# Reshaping a nanobody interface against a DUF2087 protein

The target was a DUF2087 domain-containing protein from Cyanophyceae: MDTKQTVVDENSESWSSRILRNFLEKDNSDQILKEIPAQRKKRLVILQWLVEKFEVGVKYPESQVNATIKKYYPDYATLRRELIVNQLMQRQNGVYWRVAEG

The starting binder was a nanobody (VHH) of 116 residues: QVQLVESGGGLVQPRGSLRLSCAASGFTRRILFMSWYRQAPGKEREMVSTIYKVPGSTNYSDSVKGRFTISRDNAKNTVYLHMNSLKPEDTAVYYCNAILYGTDPWGQGTQVTVSS

Predicted starting complex, target first:
Amino acid sequence: MDTKQTVVDENSESWSSRILRNFLEKDNSDQILKEIPAQRKKRLVILQWLVEKFEVGVKYPESQVNATIKKYYPDYATLRRELIVNQLMQRQNGVYWRVAEG
Amino acid sequence: QVQLVESGGGLVQPRGSLRLSCAASGFTRRILFMSWYRQAPGKEREMVSTIYKVPGSTNYSDSVKGRFTISRDNAKNTVYLHMNSLKPEDTAVYYCNAILYGTDPWGQGTQVTVSS
């Protein structure tokens, strides 16, 4: 989060919701990613939105992870790596799964 | 929802030390990262330090690097700000913030005053 976040009242949008609105655009009732945020805090918000496309408790081969991410952004390899590095997903022997949040 | 309660603020002499606590309750496992901010009178709220889920992954503003340390106790759902070598310029209300993907709660703040 940057240093200029304003105080949020009950009728205003949270910072993370603003990040989602700024980086996602509507495409035929779906949302797609316009660009990968350069700032880590903004990128983490986008990565959480992306990981929500995967079910907890399900194992995915890499090709399925790629296909799922590609629905939202063409550079699926970068986003797949970011999901692992930021511990939103894990992998072993080419199989991926979403980290349970509780 | 997540609720944040800061504590540990107070009056301290220059070069002194203080530990702030931010106790989180609710759906805390959904937290993406947590930060300490501070706001001095007449100034904008500024980032002090951030702690991420990845172990050892932290960030500090230049003004506090080497003096402040952020840490987390996951069993207690608590983030700490260990402040050493305190200066009068560190006087501010310190706020805890959590980012939860669309929801970004703030604590009520805890006052730190470093006497001159």

The site was largely helical. The binder's CDR1 loop laid L32 against target V45 and Q48, and F33 against target W15, K41 and L44. CDR2 met the target's basic R40 and K41 and reached N86 and Q87. CDR3 ran along target S14 to S17 and placed its Y101 among target L20, Q48, W49 and E52.

Numbering is sequential along each chain and follows no antibody scheme. All structures and binding effects here were computed, not measured, and may be mistaken. Each variant was built on and compared with the best design so far, called the parent sequence.

## CDR2 and CDR3 at either side of the site

Together, P55L, S57G and T103N seemed to diminish predicted affinity. Glycine has no hydroxyl, and binder position 57 lost its hydrogen bond to target R40. Binder L55 only grazed the target, while N103 kept the backbone hydrogen bond to target S16. Nearby, binder V54 gained a backbone bond to target R40, and binder F33 left target L44. The missing hydroxyl may have mattered, but no replacement was tested alone.

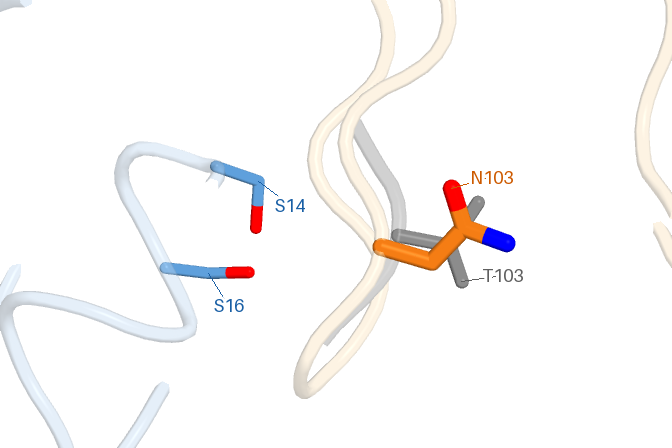
Binder T103N near target S14 and S16, with the old side chain in gray, the new one in orange and target residues in blue. The close-ups each come from a single predicted structure, whose polar contacts are dashed; a bond that most other predictions lack is treated as absent in the text.

Against the target, the Y101L and G102F variant was predicted to perform better than the parent sequence. Binder L101 gave up target E52 but still rested against L20, Q48 and W49. Binder F102 added packing on target L20 and kept backbone bonds to S14 and S16, though not S17. Target S16 also gained a backbone bond from binder L100 and lost its contacts with binder D104. Fuller nonpolar cover of target L20 plausibly helped, and both replacements were carried forward.

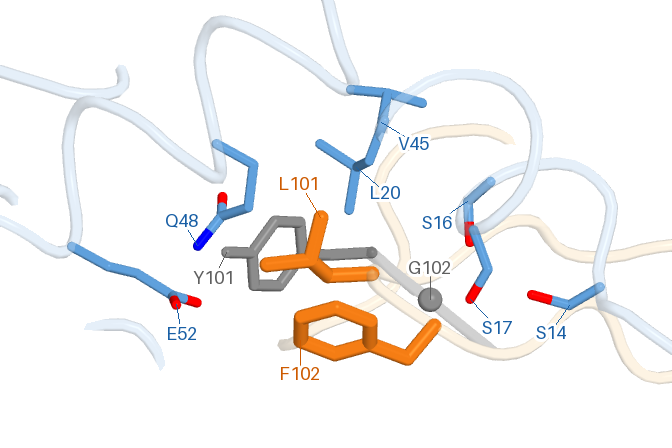
Binder Y101L and G102F with target S14, S16, S17, L20, Q48 and E52.

## CDR2 beside target R40 and Q87

Given Y52Q, V54Q and S57Q, the variant was expected to fall far short of the parent sequence in binding. Binder Y52 had lain against target R40, K41 and L44; glutamine retained only L44 and hydrogen-bonded to N86. Binder Q54 made only glancing contact, while Q57 still bonded to target R40. Target K41 exchanged binder T50 for Y37 and I99, and target W15 exchanged binder F33 for D104. A ring can cover the long aliphatic stems of arginine and lysine, and new polar contacts apparently did not compensate for the lost packing.

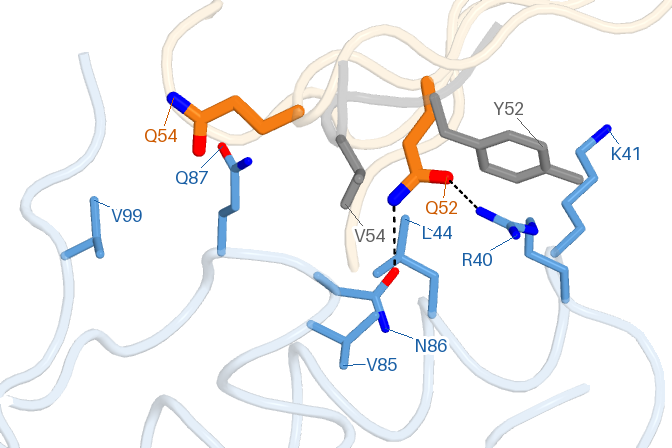
Binder Y52Q and V54Q with target R40, K41, L44, N86 and Q87.

In essence, V54A with S57T pushed predicted binding downward. Threonine preserved the hydrogen bond to target R40, as its hydroxyl would suggest. The smaller alanine still met target Q87 but no longer reached N86, which may account for the decline.

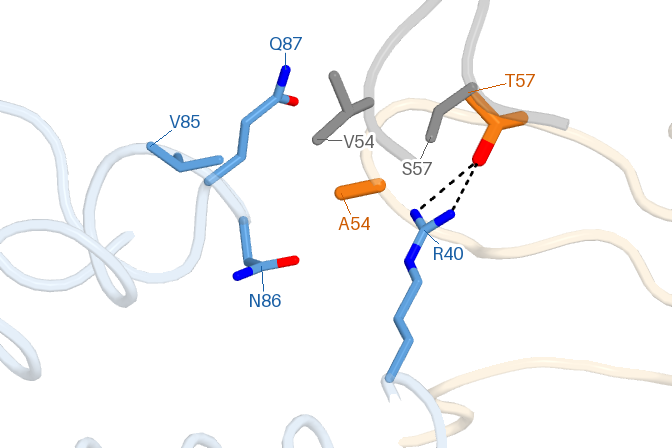
Binder V54A and S57T with target R40, V85, N86 and Q87.

Pairing V54A with T103S also appeared to weaken modelled affinity. Here binder A54 merely brushed target R40 and Q87, where valine had packed on N86 and Q87. Binder S103 lost the backbone bond to target S16. Side chains influence how a loop sits, so even a conservative replacement can disturb a main-chain contact.

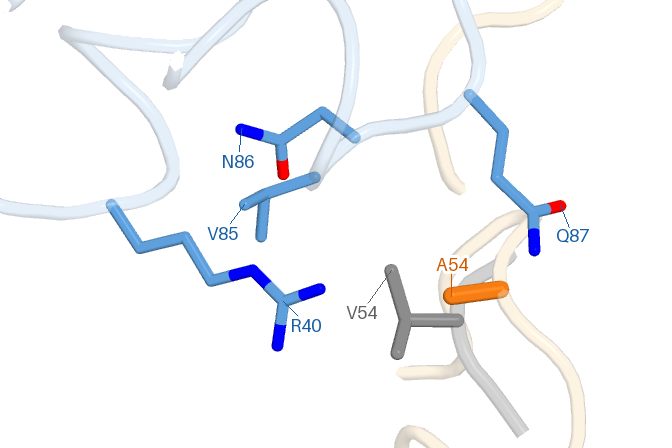
Binder V54A with target R40, V85, N86 and Q87.

The P55A and S57R variant was predicted to perform worse against the target than the parent sequence. Alanine gave up proline's faint contact with target Q87. Binder R57 hydrogen-bonded to target N86 and lay against R40, putting positive charges side by side where serine had made a hydrogen bond. Repulsion is a reasonable suspect, although binder T103 also lost its backbone bond to target S16.

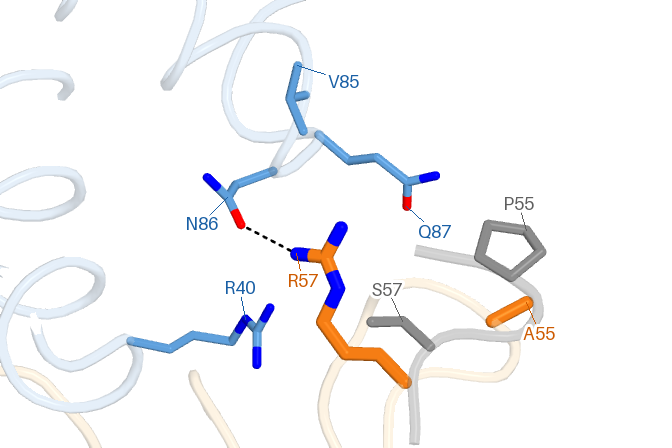
Binder S57R and P55A with target R40, V85, N86 and Q87.

## The helical face around target L44 and W49

With F33T and L101F, binding was expected to fall well below that of the parent sequence. The variant could not be placed reliably, so its contacts are unknown. Binder F33 had bridged target W15, K41 and L44, and binder L101 had fitted against target L20, Q48 and W49. Threonine may have been too small for the first patch, or phenylalanine awkward in the second.

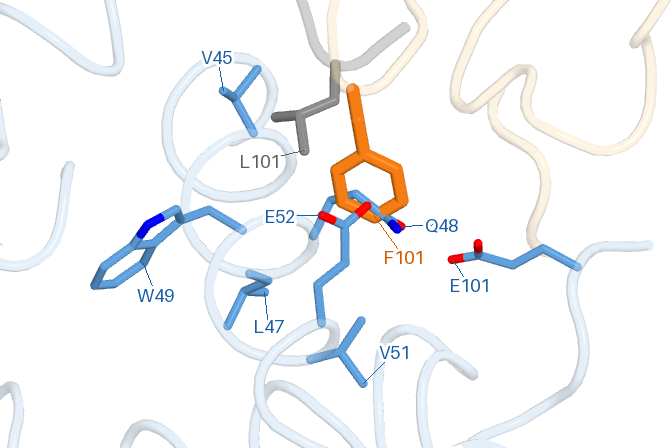
Binder L101F, overlaid on the parent's pose, with target V45, Q48, W49 and E52.

Taken together, R29T, L32M and L101N drove predicted binding sharply downward. Binder T29 still met target E101 and G102, and binder M32 still met target V45 and Q48. The conspicuous change was at binder 101, where asparagine traded packing on target L20, Q48 and W49 for a hydrogen bond to E52. This suggests that the patch needs nonpolar cover more than a polar partner at its rim.

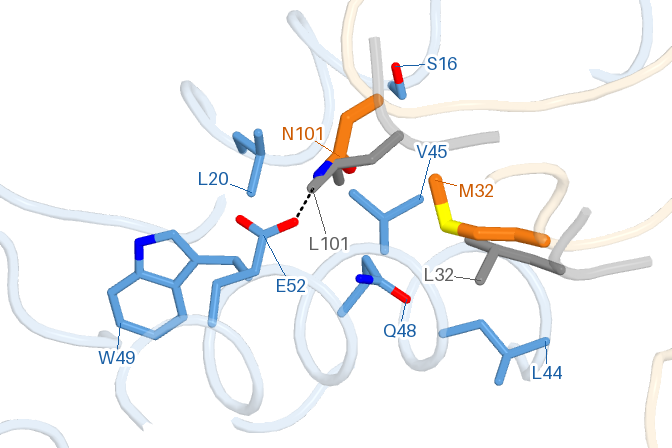
Binder L101N and L32M with target L20, V45, Q48, W49 and E52.

Y52W with L101I seemed to reduce predicted affinity greatly, and no dependable pose emerged. Tryptophan is bulkier than the tyrosine that had fitted against target R40, K41 and L44. Isoleucine branches nearer the backbone than leucine and might sit differently beside target W49. Either change of shape could have been responsible, despite the similar chemistry.

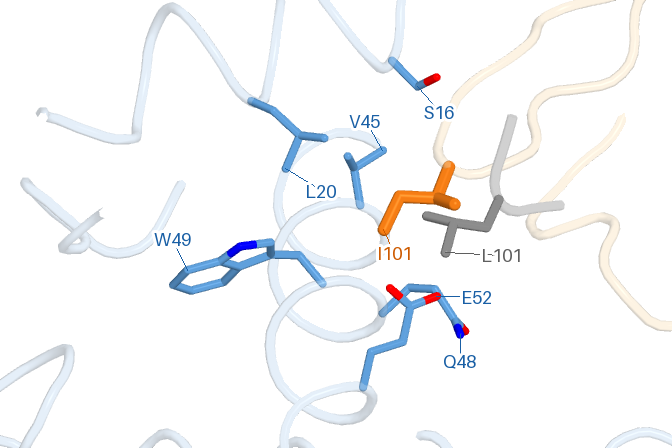
Binder L101I with target L20, V45, Q48, W49 and E52.

Against the target, the R29K and F33L variant performed worse than the parent sequence in the prediction. Lysine kept arginine's contacts with target E101 and G102. Binder L33 held on to target K41 but lost W15 and L44, suggesting that the ring's reach was useful. Binder L101 and F102 gained backbone bonds to target S16 and S17, respectively, and L101 reached target E52, but these additions did not make up the difference.

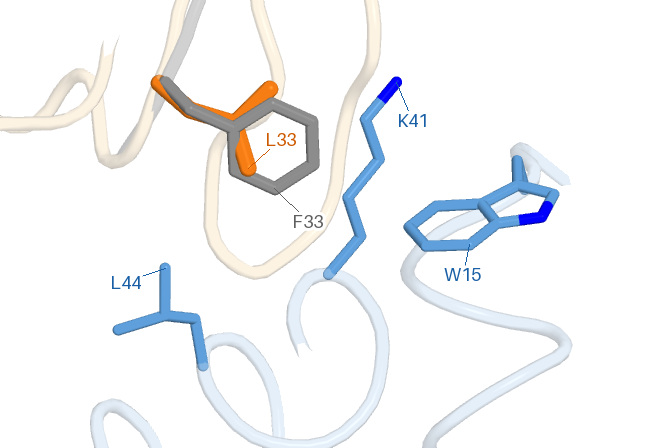
Binder F33L with target W15, K41 and L44.

Given L32Y and S57Y, the variant was expected to bind far less well than the parent sequence. Its position on the target was uncertain. Large rings replaced the leucine beside target V45 and Q48 and the small serine bonded to target R40, so crowding is possible, but no contacts were available to confirm it.

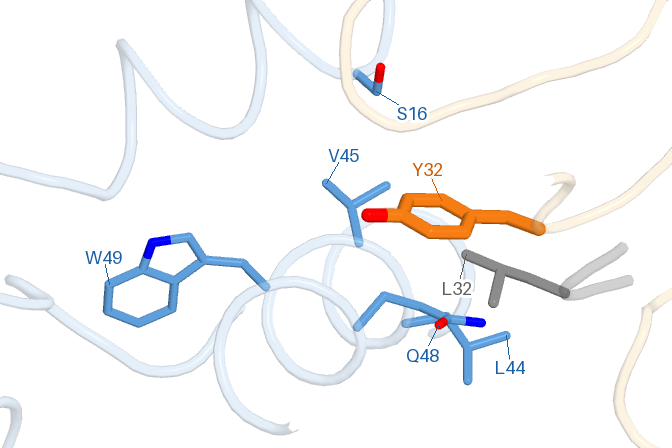
Binder L32Y with target L44, V45, Q48 and W49.

Basically, L32V and Y52R sent modelled binding steeply downward. The nanobody adopted a different pose, with V32 leaving target V45 and Q48 for I32. Binder R52 formed a salt bridge with target E25 and lay against the like-charged K34. Arginine would probably be unwelcome in tyrosine's former place beside target R40 and K41, which may explain the move.

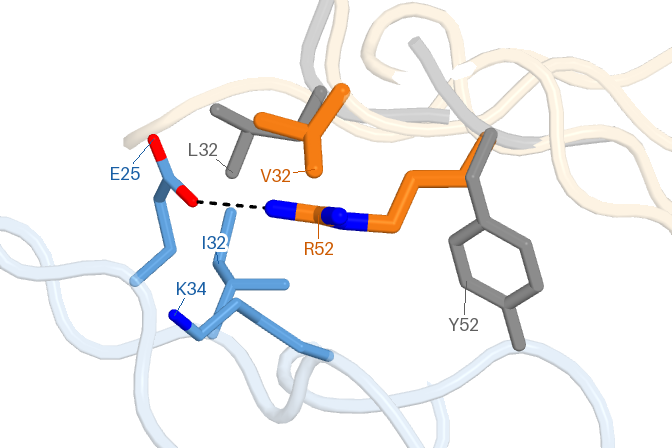
Binder Y52R and L32V, with the parent overlaid on the variant's pose, beside target E25, I32 and K34.

## The CDR3 backbone along target S16

R30D with L101Y appeared to lower predicted affinity substantially. The restored tyrosine met target L20, Q48 and W49 as leucine had, but binder F102 and T103 lost their backbone bonds to target S16. Aspartate gave up arginine's light contact with target E101, which formed a salt bridge with binder K53. Both a shifted CDR3 and a negative charge near the target's acidic tail could have contributed.

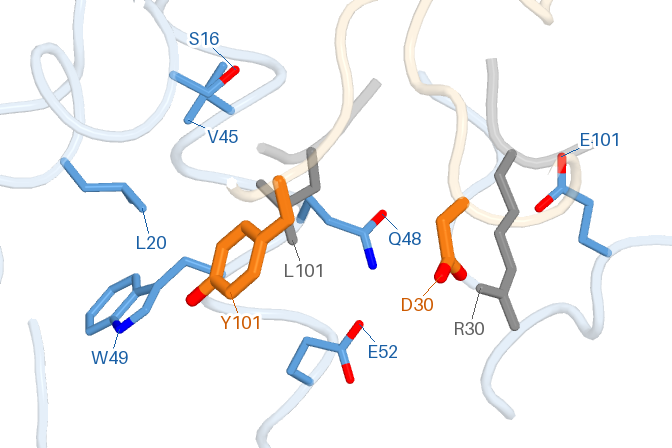
Binder L101Y and R30D with target S16, L20, Q48, W49 and E101.

The Y52W, L100N and D104I variant was predicted to perform far worse than the parent sequence, and it yielded no trustworthy complex. Binder L100 had bonded through its backbone to target S16, while binder D104 had touched target S14 and bonded to the backbone of W15. Isoleucine's side chain cannot make that bond, but its effect could not be separated from those of the other replacements.

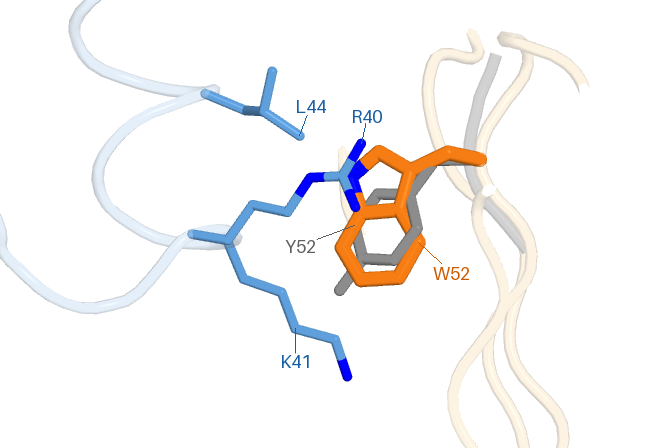
Binder Y52W, overlaid on the parent's pose, with target R40, K41 and L44.

## CDR1 and CDR2 toward the target's C-terminal region

Given K53S, V54A and S57T, the variant was expected to surpass the parent sequence in binding. Binder A54 rested on target Q87 and binder T57 bonded to target R40, just as when that pair had fared worse without K53S. The comparison points to K53S as the helpful replacement in this background, although neither lysine nor serine there held a lasting target contact.

The main differences lay in CDR1. Binder R29 left target E101 and G102 for a salt bridge with E52, and binder R30 settled against target L88 and bonded to the backbone of V99. Binder F33 lost target L44. Removing a neighboring positive charge may have let the arginines rearrange. All three replacements were carried forward.

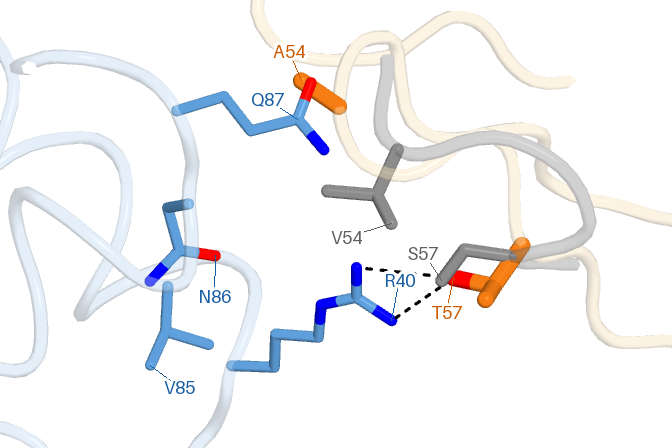
Binder V54A and S57T beside target R40, V85, N86 and Q87.

In combination, L32F, Y52N and A54Q pushed predicted binding far downward, leaving no credible pose. Binder L32 and Y52 had both packed against target L44, and binder A54 against target Q87. Enlarging the leucine while shrinking the tyrosine may have spoiled their shared fit on the helix.

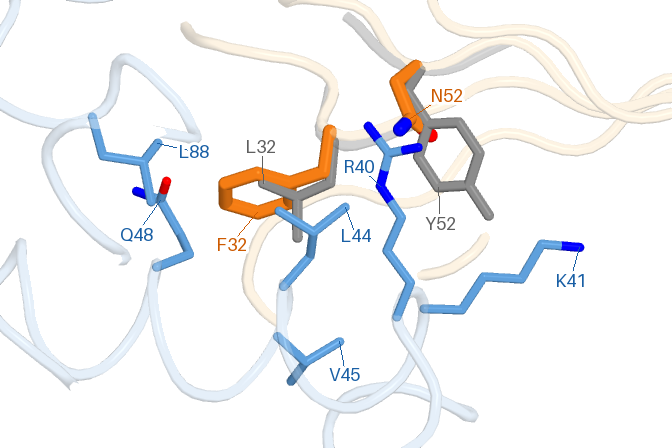
Binder L32F and Y52N, overlaid on the parent's pose, with target R40, K41, L44, V45 and Q48.

R30L, S35G and L100F seemed to cut computed affinity severely, and the binding geometry was unresolved. Leucine could not reproduce the side-chain hydrogen bonding of binder R30, which had engaged target Q48 and the backbone of V99. Binder S35 had only skimmed target K41, and binder L100 had bonded to target S16 through its backbone, so those replacements might have acted through loop shape.

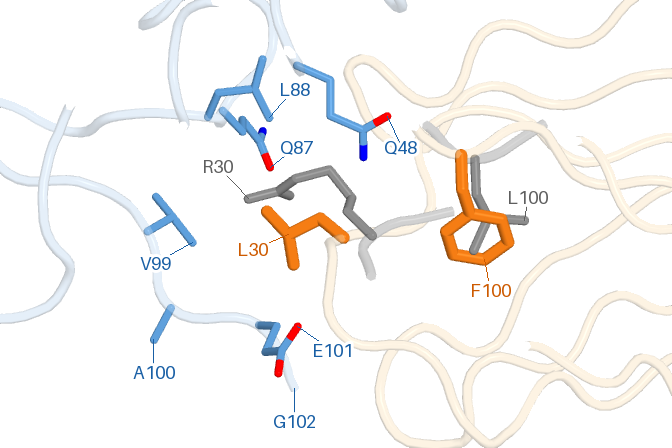
Binder R30L and L100F with target Q48, L88, V99 and E101.

Against the target, the F27N and Y52W variant was predicted to fare much worse than the parent sequence. It too lacked a reliable placement, like every variant containing Y52W, which suggests that tryptophan fitted poorly beside target R40, K41 and L44. However, Y52W was never tested alone, and binder F27, though without steady target contact, may have supported the fold of CDR1.

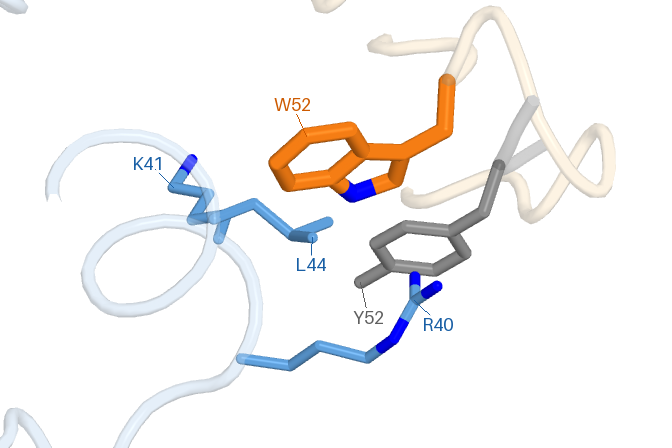
Binder Y52W with target R40, K41 and L44.

## The whole interface

The best design carried K53S, V54A, S57T, Y101L and G102F. It was predicted to bind far better than the starting nanobody, with a confidently modelled interface.

Its sequence was: QVQLVESGGGLVQPRGSLRLSCAASGFTRRILFMSWYRQAPGKEREMVSTIYSAPGTTNYSDSVKGRFTISRDNAKNTVYLHMNSLKPEDTAVYYCNAILLFTDPWGQGTQVTVSS

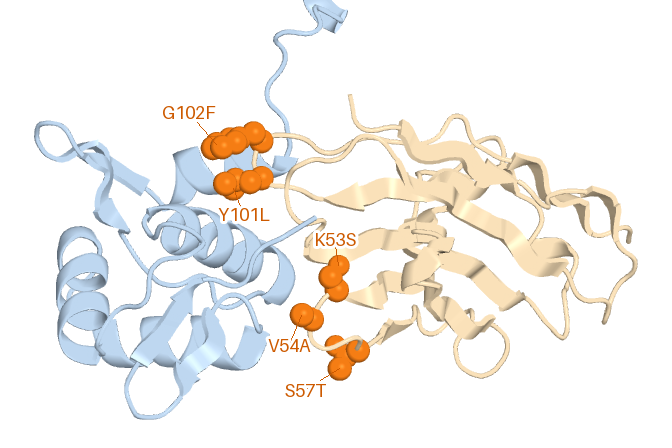
The whole final complex, with the target in pale blue, the binder in pale orange and side chains that differ from the start as orange spheres.

The predictions favored well-fitted nonpolar cover of the target's helices. That meant leucine at binder 101 against target L20, Q48 and W49, phenylalanine at binder 102 over target L20, and leucine at binder 32 against target L44, V45 and Q48. They also favored keeping the rings of binder F33, on target W15 and K41, and binder Y52, on target R40, K41 and L44.

Around that packing, they favored a CDR3 backbone bonded to target S14 and S16, with binder D104 bonded to the backbone of target W15. A small hydroxyl side chain at binder 57 suited target R40. Arginines at binder 29 and 30 engaged target E52, Q48 and V99, and serine was preferred over lysine at binder 53, at least alongside A54 and T57.

The predictions disfavored variants that brought positive charge toward target R40 and K41, made binder 101 small and polar, shrank binder 33, replaced binder Y52, or put rings at binder 32 or 57. Because the replacements came in groups, these preferences for individual positions remain inferences.